# Side-chain edits in a minibinder against a SAM-dependent methyltransferase

The starting design is a helical minibinder of 70 residues, modelled against a SAM-dependent methyltransferase from Candidatus Fimimonas. Every structure and outcome described here is computed, and no binding has been tested by experiment.

Target sequence: MTKMLSLRLNRIIAALPRCETLADVGCDHGLVGIAALQKGVAQQVIFTDISLPSLQKAKQNCPQQLQSRASFVCGNGLGNVQCDCAVIAGMGGLEIVHILDGCALPDKLVLQPMRNSVQVRQRLIRDYEITLDEKFFDGKFYDLITAQAKRGGSVLTPDELTFGRTNLLRPSEDFVTFLRKELSLCDKILQDCNDQAVLQRRRETARVLNMIQEEKL

Starting binder sequence: DEEQYIYLLKFGRVDRDKLEKFLKRGGKKFLNALSEFIDEDDEDYQEIKEAIDNGDYEKAADLIIEYFQR

Here is the predicted structure of the unmutated complex.
């Protein structure tokens, strides 16, 4: 059954902590929340999505024996949902930040931003410690970020905000490949365009690649 | 080229006139480059593709810019 799910979805599901109530925010067809119920990781799942058709699909996909542990709420974000963990995946990072600013913050988060991960990290460290921050490849590069509530928040360096602390401490082959592609694209752009943001990104990327190569010596 | 322009969108570098020119000259070429950044089964990608296929390049540009700003 798990081979029918993408690597991306499997990575998100594998990152789910044991919890009483999981909110599957922007659940689409419900695959993540359903897997949480099937594996017994969550005792209850609250599925939210702005799309009524998507929620209807999630309800249809949810096995009948699990539906007593599922709630389906049409809405944007978390609203007044009470949960000890929220998963927010397949969504832009600024949308994730907006959701977090508008709700009571859950104890644990599993986030898979499709873009703007720097802004997600910046938002998280105000109230959370990031516990996993990995870049991985599944046809495209994705970020998977997990976090635990922490009084007073936490601190990340500028490079950790840009690239993710896990990636810097334990760089994977996927992360190194990502950096090499970033560097190549920055170089191509800079041949024709003198953009300061691209110059800065090239400098950051090259520095991190050199650090990784030196650490492996 | 199209991949380079899309990369600049990730930094908030929006040049709407240039984007519309890319779309008008070769919407399929732009869509191929975009597929490196957005899954083809993504609803946002399909909405962008539909706008390009219909020749609505103003709508396509709006959708692309909005996507990267979220």
């Amino acid at each position: 059954m798990t081979k029918m799910l993408s690597l991306r979805l499997n990575r998100i599901i594998a990152a789910l902590p044991r919890c009483e109530t999981l909110a599957d925010v922007g659940c689409d067809h419900g695959l993540v929340g359903i897997a949480a119920l099937q594996k017994g990781v969550a005792q209850q799942v609250i599925f939210t999505d702005i799309s009524l058709p998507s929620l209807q699909k999630a309800k249809q996909n949810c096995p009948q024996q699990l539906q007593s542990r599922a709630s389906f709420v049409c809405g944007n974000g978390l609203g007044n949902v009470q949960c000890d963990c929220a998963v927010i995946a397949g969504m832009g990072g600024l949308e994730i930040v907006h959701i977090l600013d508008g709700c009571a913050l859950p104890d644990k988060l599993v986030l898979q931003p499709m873009r703007n991960s720097v802004q997600v990290r910046q938002r998280l460290i105000r109230d959370y410690e990031i516990t996993l921050d990995e870049k991985f490849f599944d046809g495209k590069f994705y970020d998977l970020i997990t976090a635990q509530a922490k009084r007073g928040g936490s601190v990340l360096t500028p490079d950790e905000l840009t690239f993710g602390r896990t990636n810097l401490l334990r760089p994977s082959e996927d992360f190194v490949t990502f950096l090499r592609k970033e560097l190549s694209l920055c170089d191509k752009i800079l041949q024709d365009c003198n953009d300061q943001a691209v110059l800065q990104r090239r400098r950051e990327t090259a520095r991190v690649l050199n650090m990784i190569q030196e650490e492996k010596l | 080229d199209e991949e380079q322009y899309i990369y600049l969108l990730k930094f908030g570098r929006v040049d709407r006139d240039k984007l519309e020119k890319f779309l008008k000259r070769g919407g399929k070429k732009f869509l191929n480059a975009l597929s490196e950044f957005i899954d083809e089964d993504d609803e946002d990608y399909q909405e962008i593709k539909e706008a390009i296929d219909n020749g609505d390049y103003e709508k396509a540009a709006d959708l692309i810019i909005e996507y990267f700003q979220r």

The design meets the target in three places. Its first helix lies against target residues from E182 to R201, with the binder's Y7, L8 and F11 packing there and R13 pairing with target D195. The binder's S35 and D39 engage target K140, and D39 also reaches Y142. At the binder's C-terminus, Y67, F68 and R70 contact target G93 to E95, R115 and N116.

Each candidate is compared with the parent, the best design up to that point.

## 1. F37Y

F37Y, in the binder's third helix, is favored by the calculation and gives a new parent. The edit adds a hydroxyl to the ring, but both residues only graze target K140. Elsewhere, binder F11 loses its packing on target A197, and binder D39 its hydrogen bond to Y142. These contacts do not explain the gain.

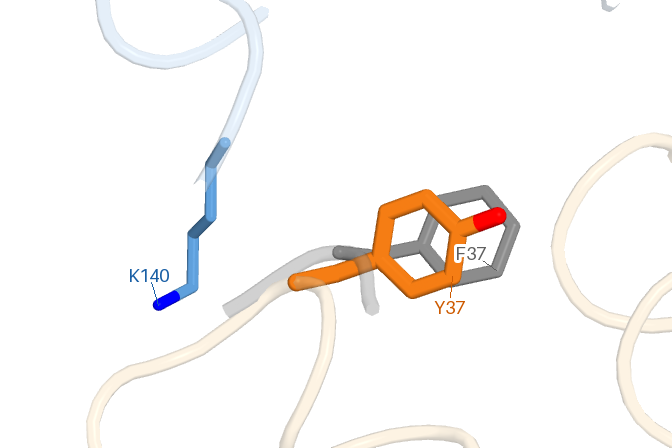
F37Y near target K140, with the old side chain in gray, the new one in orange and target residues in blue. Throughout, dashed lines are the polar contacts of just the one model drawn; the text counts only contacts that most of the models share.

## 2. R13K and E36W

The calculation disfavors R13K with E36W, and the parent stands. In the loop after the binder's first helix, R13 forms a salt bridge with target D195 and packs on A197, whereas lysine scarcely reaches either. W36 adds a large ring that only brushes target G139 and K140. This candidate alone cannot assign the cost to either edit.

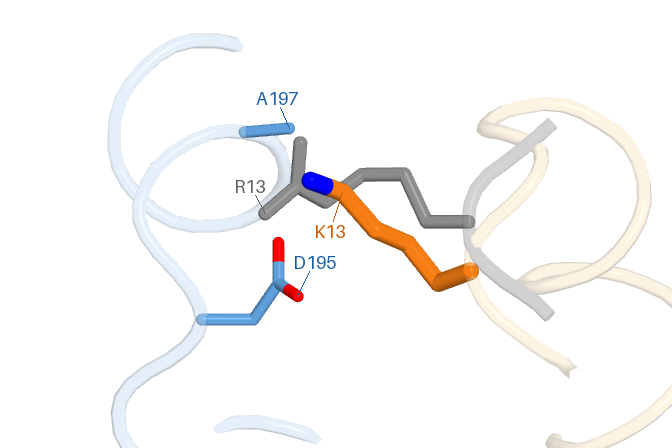
R13K with target D195 and A197.

## 3. F68M and R70H

F68M and R70H together are strongly disfavored and are discarded. M68, in the binder's last helix, loses the backbone hydrogen bond from F68 to target N116. H70 keeps a backbone bond with target L94 but gives up the one with G93 and the salt bridge with E95. Losing an aromatic ring and a positive charge together may loosen this end of the binder.

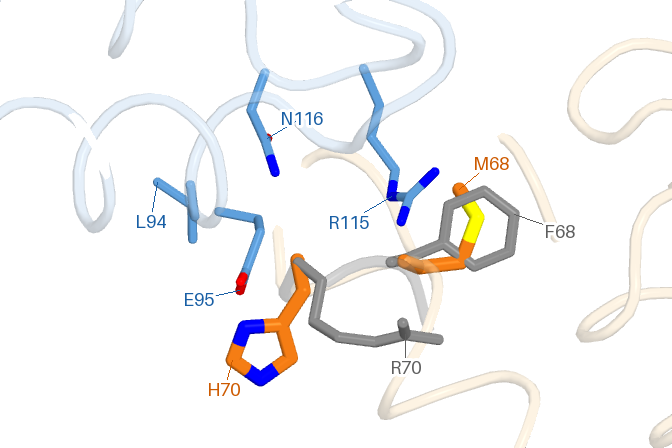
R70H and F68M with target L94, E95, R115 and N116.

## 4. E36Q and R70Q

The pair E36Q and R70Q is disfavored, leaving the parent in place. Binder residue 36 remains marginal to the interface. Q70 bonds through its backbone to target G93, L94 and E95, but no longer packs on E95 or pairs with its charge. Backbone bonds may be insufficient here, although the two edits are not separated.

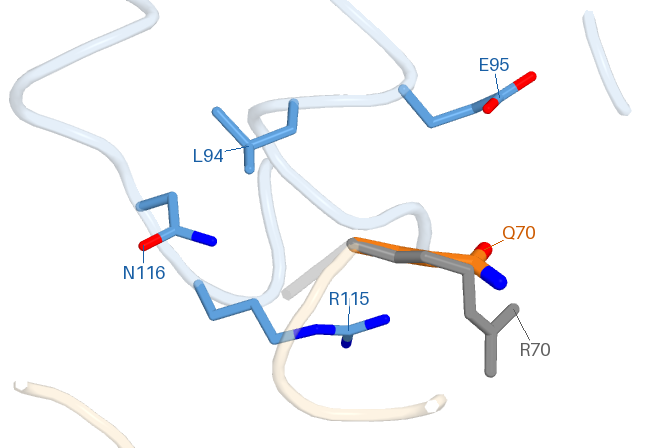
R70Q with target L94, E95, R115 and N116.

## 5. L8K

The calculation disfavors L8K, so it is dropped. In the binder's first helix, L8 packs on target I189, while lysine only skims C193. Binder E3 gains a salt bridge with target K188, but both E3 and Q4 lose packing. A charged side chain is probably a poor partner for the nonpolar surface of I189.

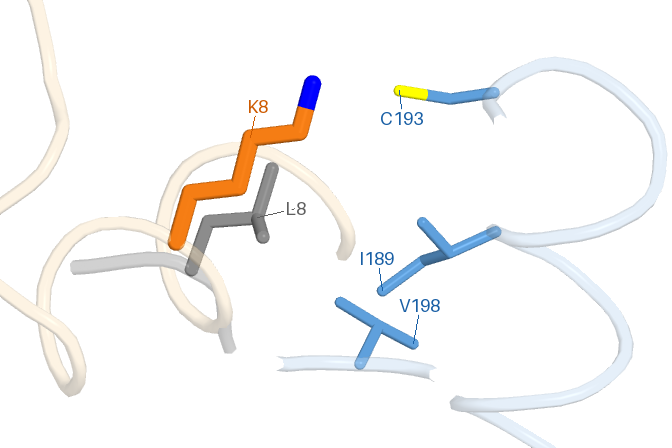
L8K with target I189, C193 and V198.

## 6. Q69F and R70H

Combining Q69F with R70H is heavily disfavored, and neither is kept. Binder residue 69 makes little contact as either amino acid. H70 loses the arginine's backbone bonds to target G93 and L94 and its salt bridge with E95, while binder F68 releases N116. Both candidates carrying H70 fare badly, which casts suspicion on this shorter, mostly neutral residue without isolating it.

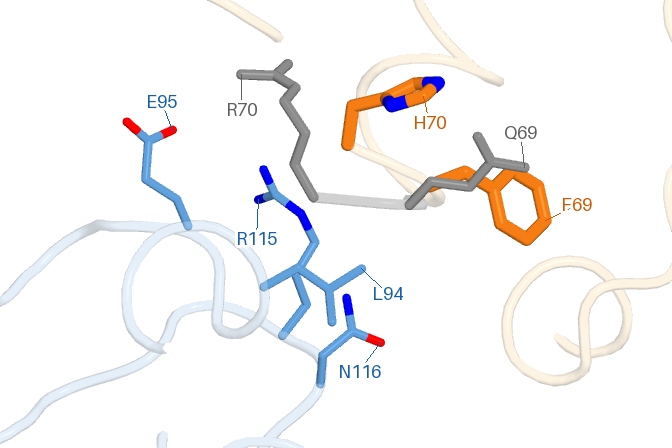
R70H and Q69F with target L94, E95, R115 and N116.

## 7. R13K

On its own, R13K leaves the calculation essentially indifferent, and the parent is retained. The binder again loses its salt bridge with target D195 and the packing of residue 13 on A197, so these contacts appear dispensable. By comparison, the penalty in candidate 2 likely comes from E36W, at least in combination with K13.

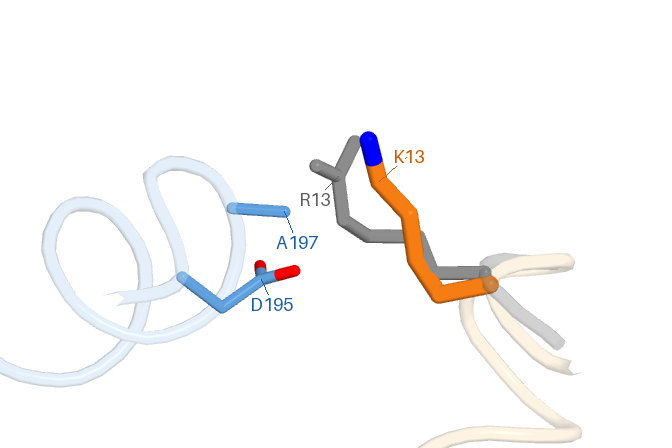
R13K with target D195 and A197.

## 8. Y7I and Y37W

Y7I with Y37W is disfavored by a wide margin and is not adopted. Binder Y7 hydrogen-bonds to target E182 and packs across E182, L185, C186 and I189. Isoleucine, shorter and without a hydroxyl, keeps only L185 and I189. New packing of W37 on L185 and new polar contacts from binder E3 and Q4 do not compensate. Losing the tyrosine's reach is a plausible cause, though W37 may contribute.

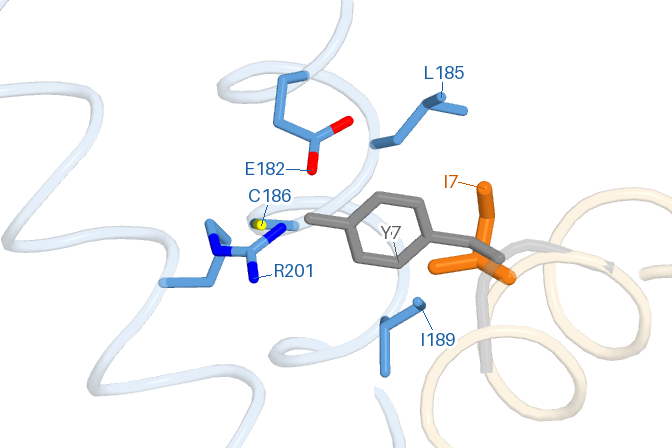
Y7I with target E182, L185, C186, I189 and R201.

## 9. F11H

F11H is disfavored by the calculation, and phenylalanine stays. In the binder's first helix, F11 packs against target R201, whereas histidine leaves that contact and only grazes E182. The smaller, more polar ring is presumably less suited to lying against the arginine's long side chain.

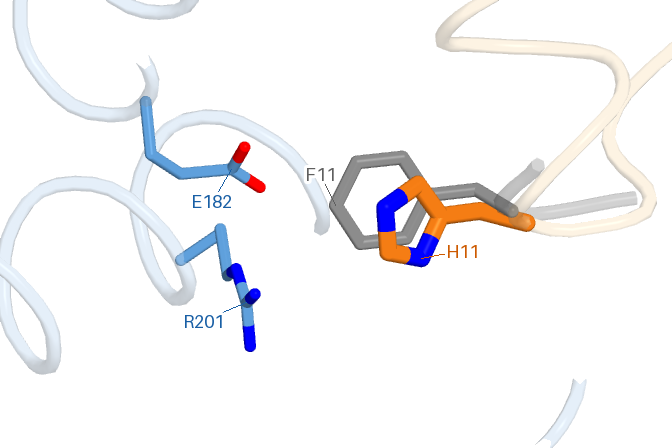
F11H with target E182 and R201.

## 10. I38V and Y67L

The calculation favors I38V with Y67L, and both pass into the new parent. In the loop after the binder's third helix, V38 makes a backbone hydrogen bond to target K140, which I38 hardly touches. L67 gives up the tyrosine's side-chain bond to target R115 but keeps the packing and the backbone bond. Elsewhere, binder K10 gains a salt bridge with target E182 while nearing the like-charged R201, and binder F68 loses its bond to N116. The smaller side chains may let the backbone settle better, but the credit cannot be divided.

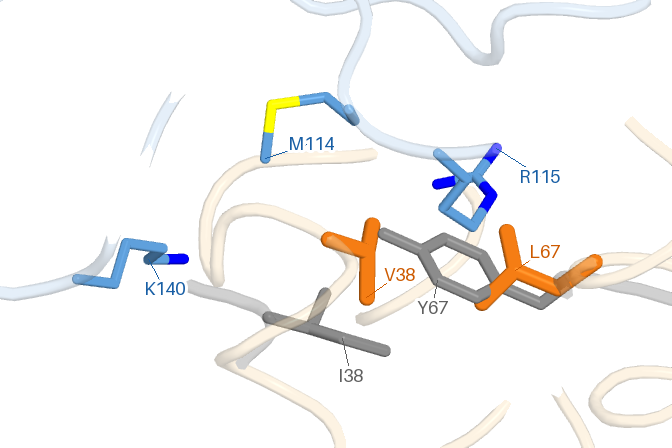
Y67L and I38V with target M114, R115 and K140.

## 11. Y37R and D42F

Y37R together with D42F is disfavored, so the parent is unchanged. In this parent, binder Y37 packs on target R115 and bonds to it through the backbone. Arginine loses both contacts, perhaps through repulsion between like charges. F42 gains packing on target G90 and M114, but binder V38 and D39 lose their bonds to K140. Either edit could be responsible.

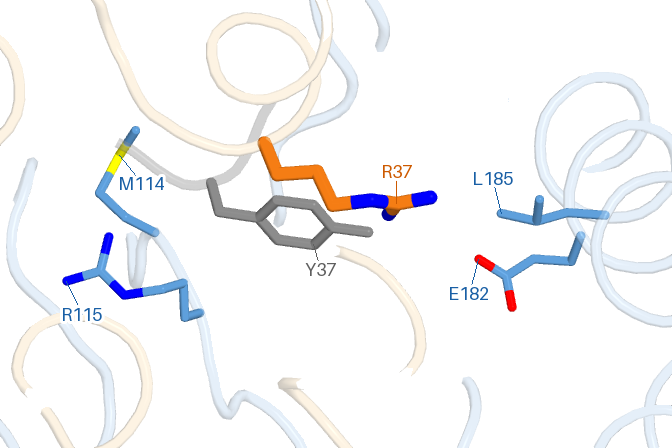
Y37R with target M114, R115, E182 and L185.

## 12. D39G

The single edit D39G is strongly disfavored and is set aside. Glycine removes the carboxylate with which this binder loop forms a salt bridge to target K140 and a hydrogen bond to Y142. The backbone bonds from binder S35 to K140 and from Y37 to R115 also disappear. The aspartate seems to anchor the whole segment, and glycine's flexibility may add to the loss.

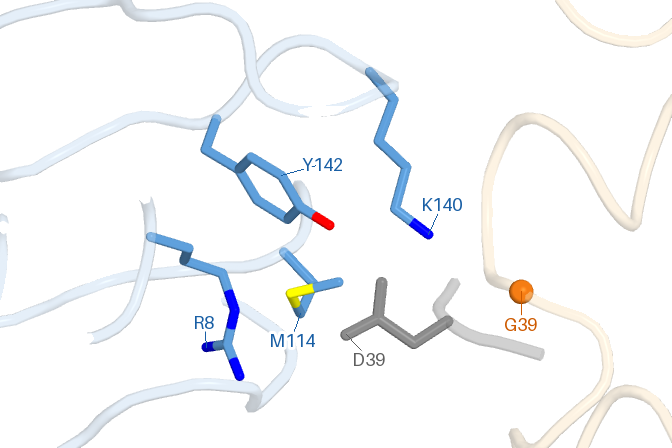
D39G with target R8, M114, K140 and Y142.

## 13. E36Q and R70K

E36Q paired with R70K is favored by the calculation and becomes the parent. Q36 gives up a salt bridge with target K181. K70 retains backbone bonds to target L94 and N116 but loses the G93 bond and the E95 salt bridge. Binder Q4 gains packing on target L185, while binder K10 parts from E182. With so much lost, the contacts do not account for the gain. The contrast with candidate 4 hints that a positive charge suits position 70, although the parents differ.

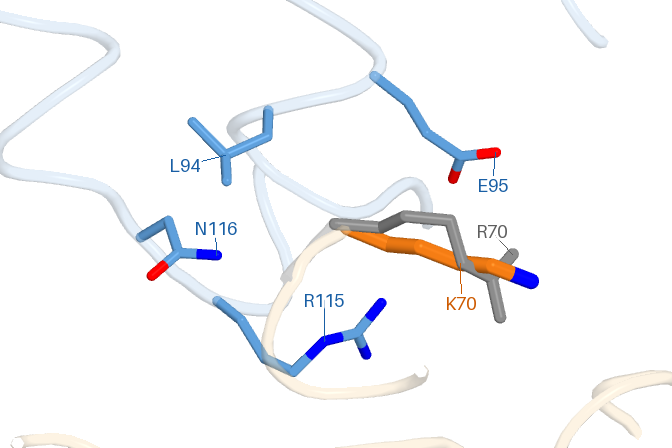
R70K with target L94, E95, R115 and N116.

## 14. F68K

The calculation strongly disfavors F68K, and the edit goes no further. Binder F68 packs on target R115 in the parent. Lysine trades this for a backbone bond to N116, and binder Y37 also loses its hold on R115. A positive side chain is probably a poor replacement for an aromatic ring beside this arginine. The result of candidate 3, with methionine here, is consistent with a preference for the ring.

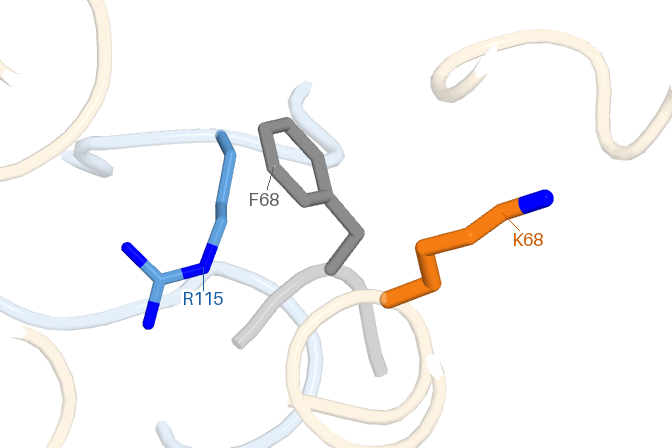
F68K with target R115.

## 15. F11H and R13N

F11H with R13N is disfavored, and the parent remains. Binder F11 now packs on target A197, V198 and R201, a patch that histidine barely reaches. N13 replaces the salt bridge to target D195 with a backbone hydrogen bond. Since F11H is also disfavored alone, it may account for the result, while the effect of R13N remains unresolved.

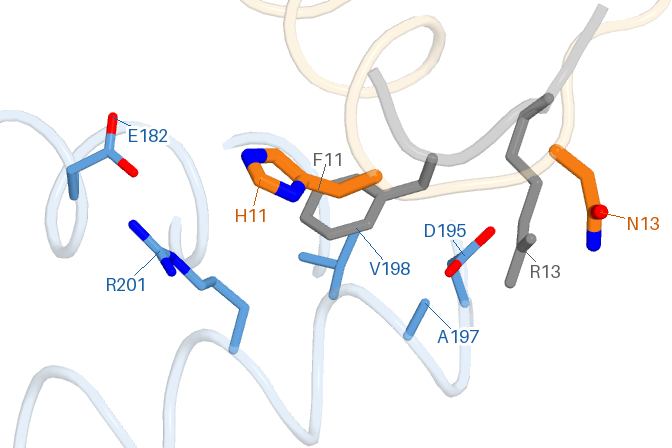
F11H and R13N with target E182, D195, A197, V198 and R201.

## The resulting design

The best design overall is candidate 13, carrying E36Q, F37Y, I38V, Y67L and R70K. The calculation strongly favors it over the start, and its interface is predicted with confidence.

Final binder sequence: DEEQYIYLLKFGRVDRDKLEKFLKRGGKKFLNALSQYVDEDDEDYQEIKEAIDNGDYEKAADLIIELFQK

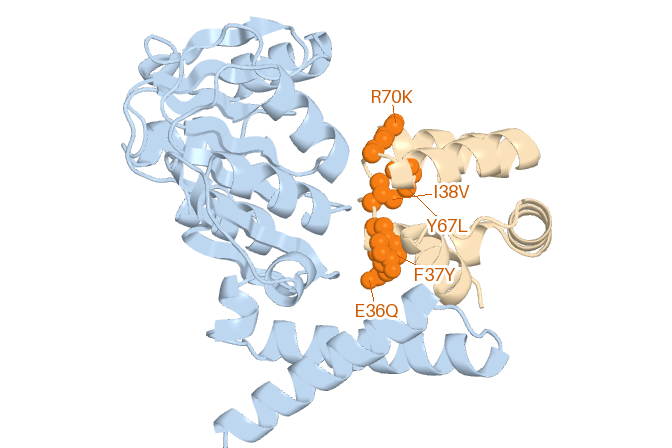
The whole final complex, with the target in pale blue, the binder in pale orange and side chains that differ from the start as orange spheres.

## What the target asks of a binder

Along the target's helical face, the predictions favor nonpolar and aromatic packing from the binder's first helix: L8 on I189, F11 on A197, V198 and R201, and, less certainly, Y7 spanning E182 to I189. Lysine at 8 and histidine at 11 are best avoided, while position 13 tolerates lysine despite the lost salt bridge.

At target K140 and Y142, the predictions favor an acidic anchor, binder D39, supported by backbone bonds from S35 and V38. Glycine at 39 is costly, and tryptophan at 36 appears unhelpful.

Around target R115, they favor uncharged side chains that pack against it, namely the binder's Y37, L67 and F68. Lysine at 68 should be avoided, and arginine at 37 is suspect. Near target L94 and E95, they lean toward lysine or arginine at binder position 70 over histidine or glutamine, although that preference rests entirely on paired edits.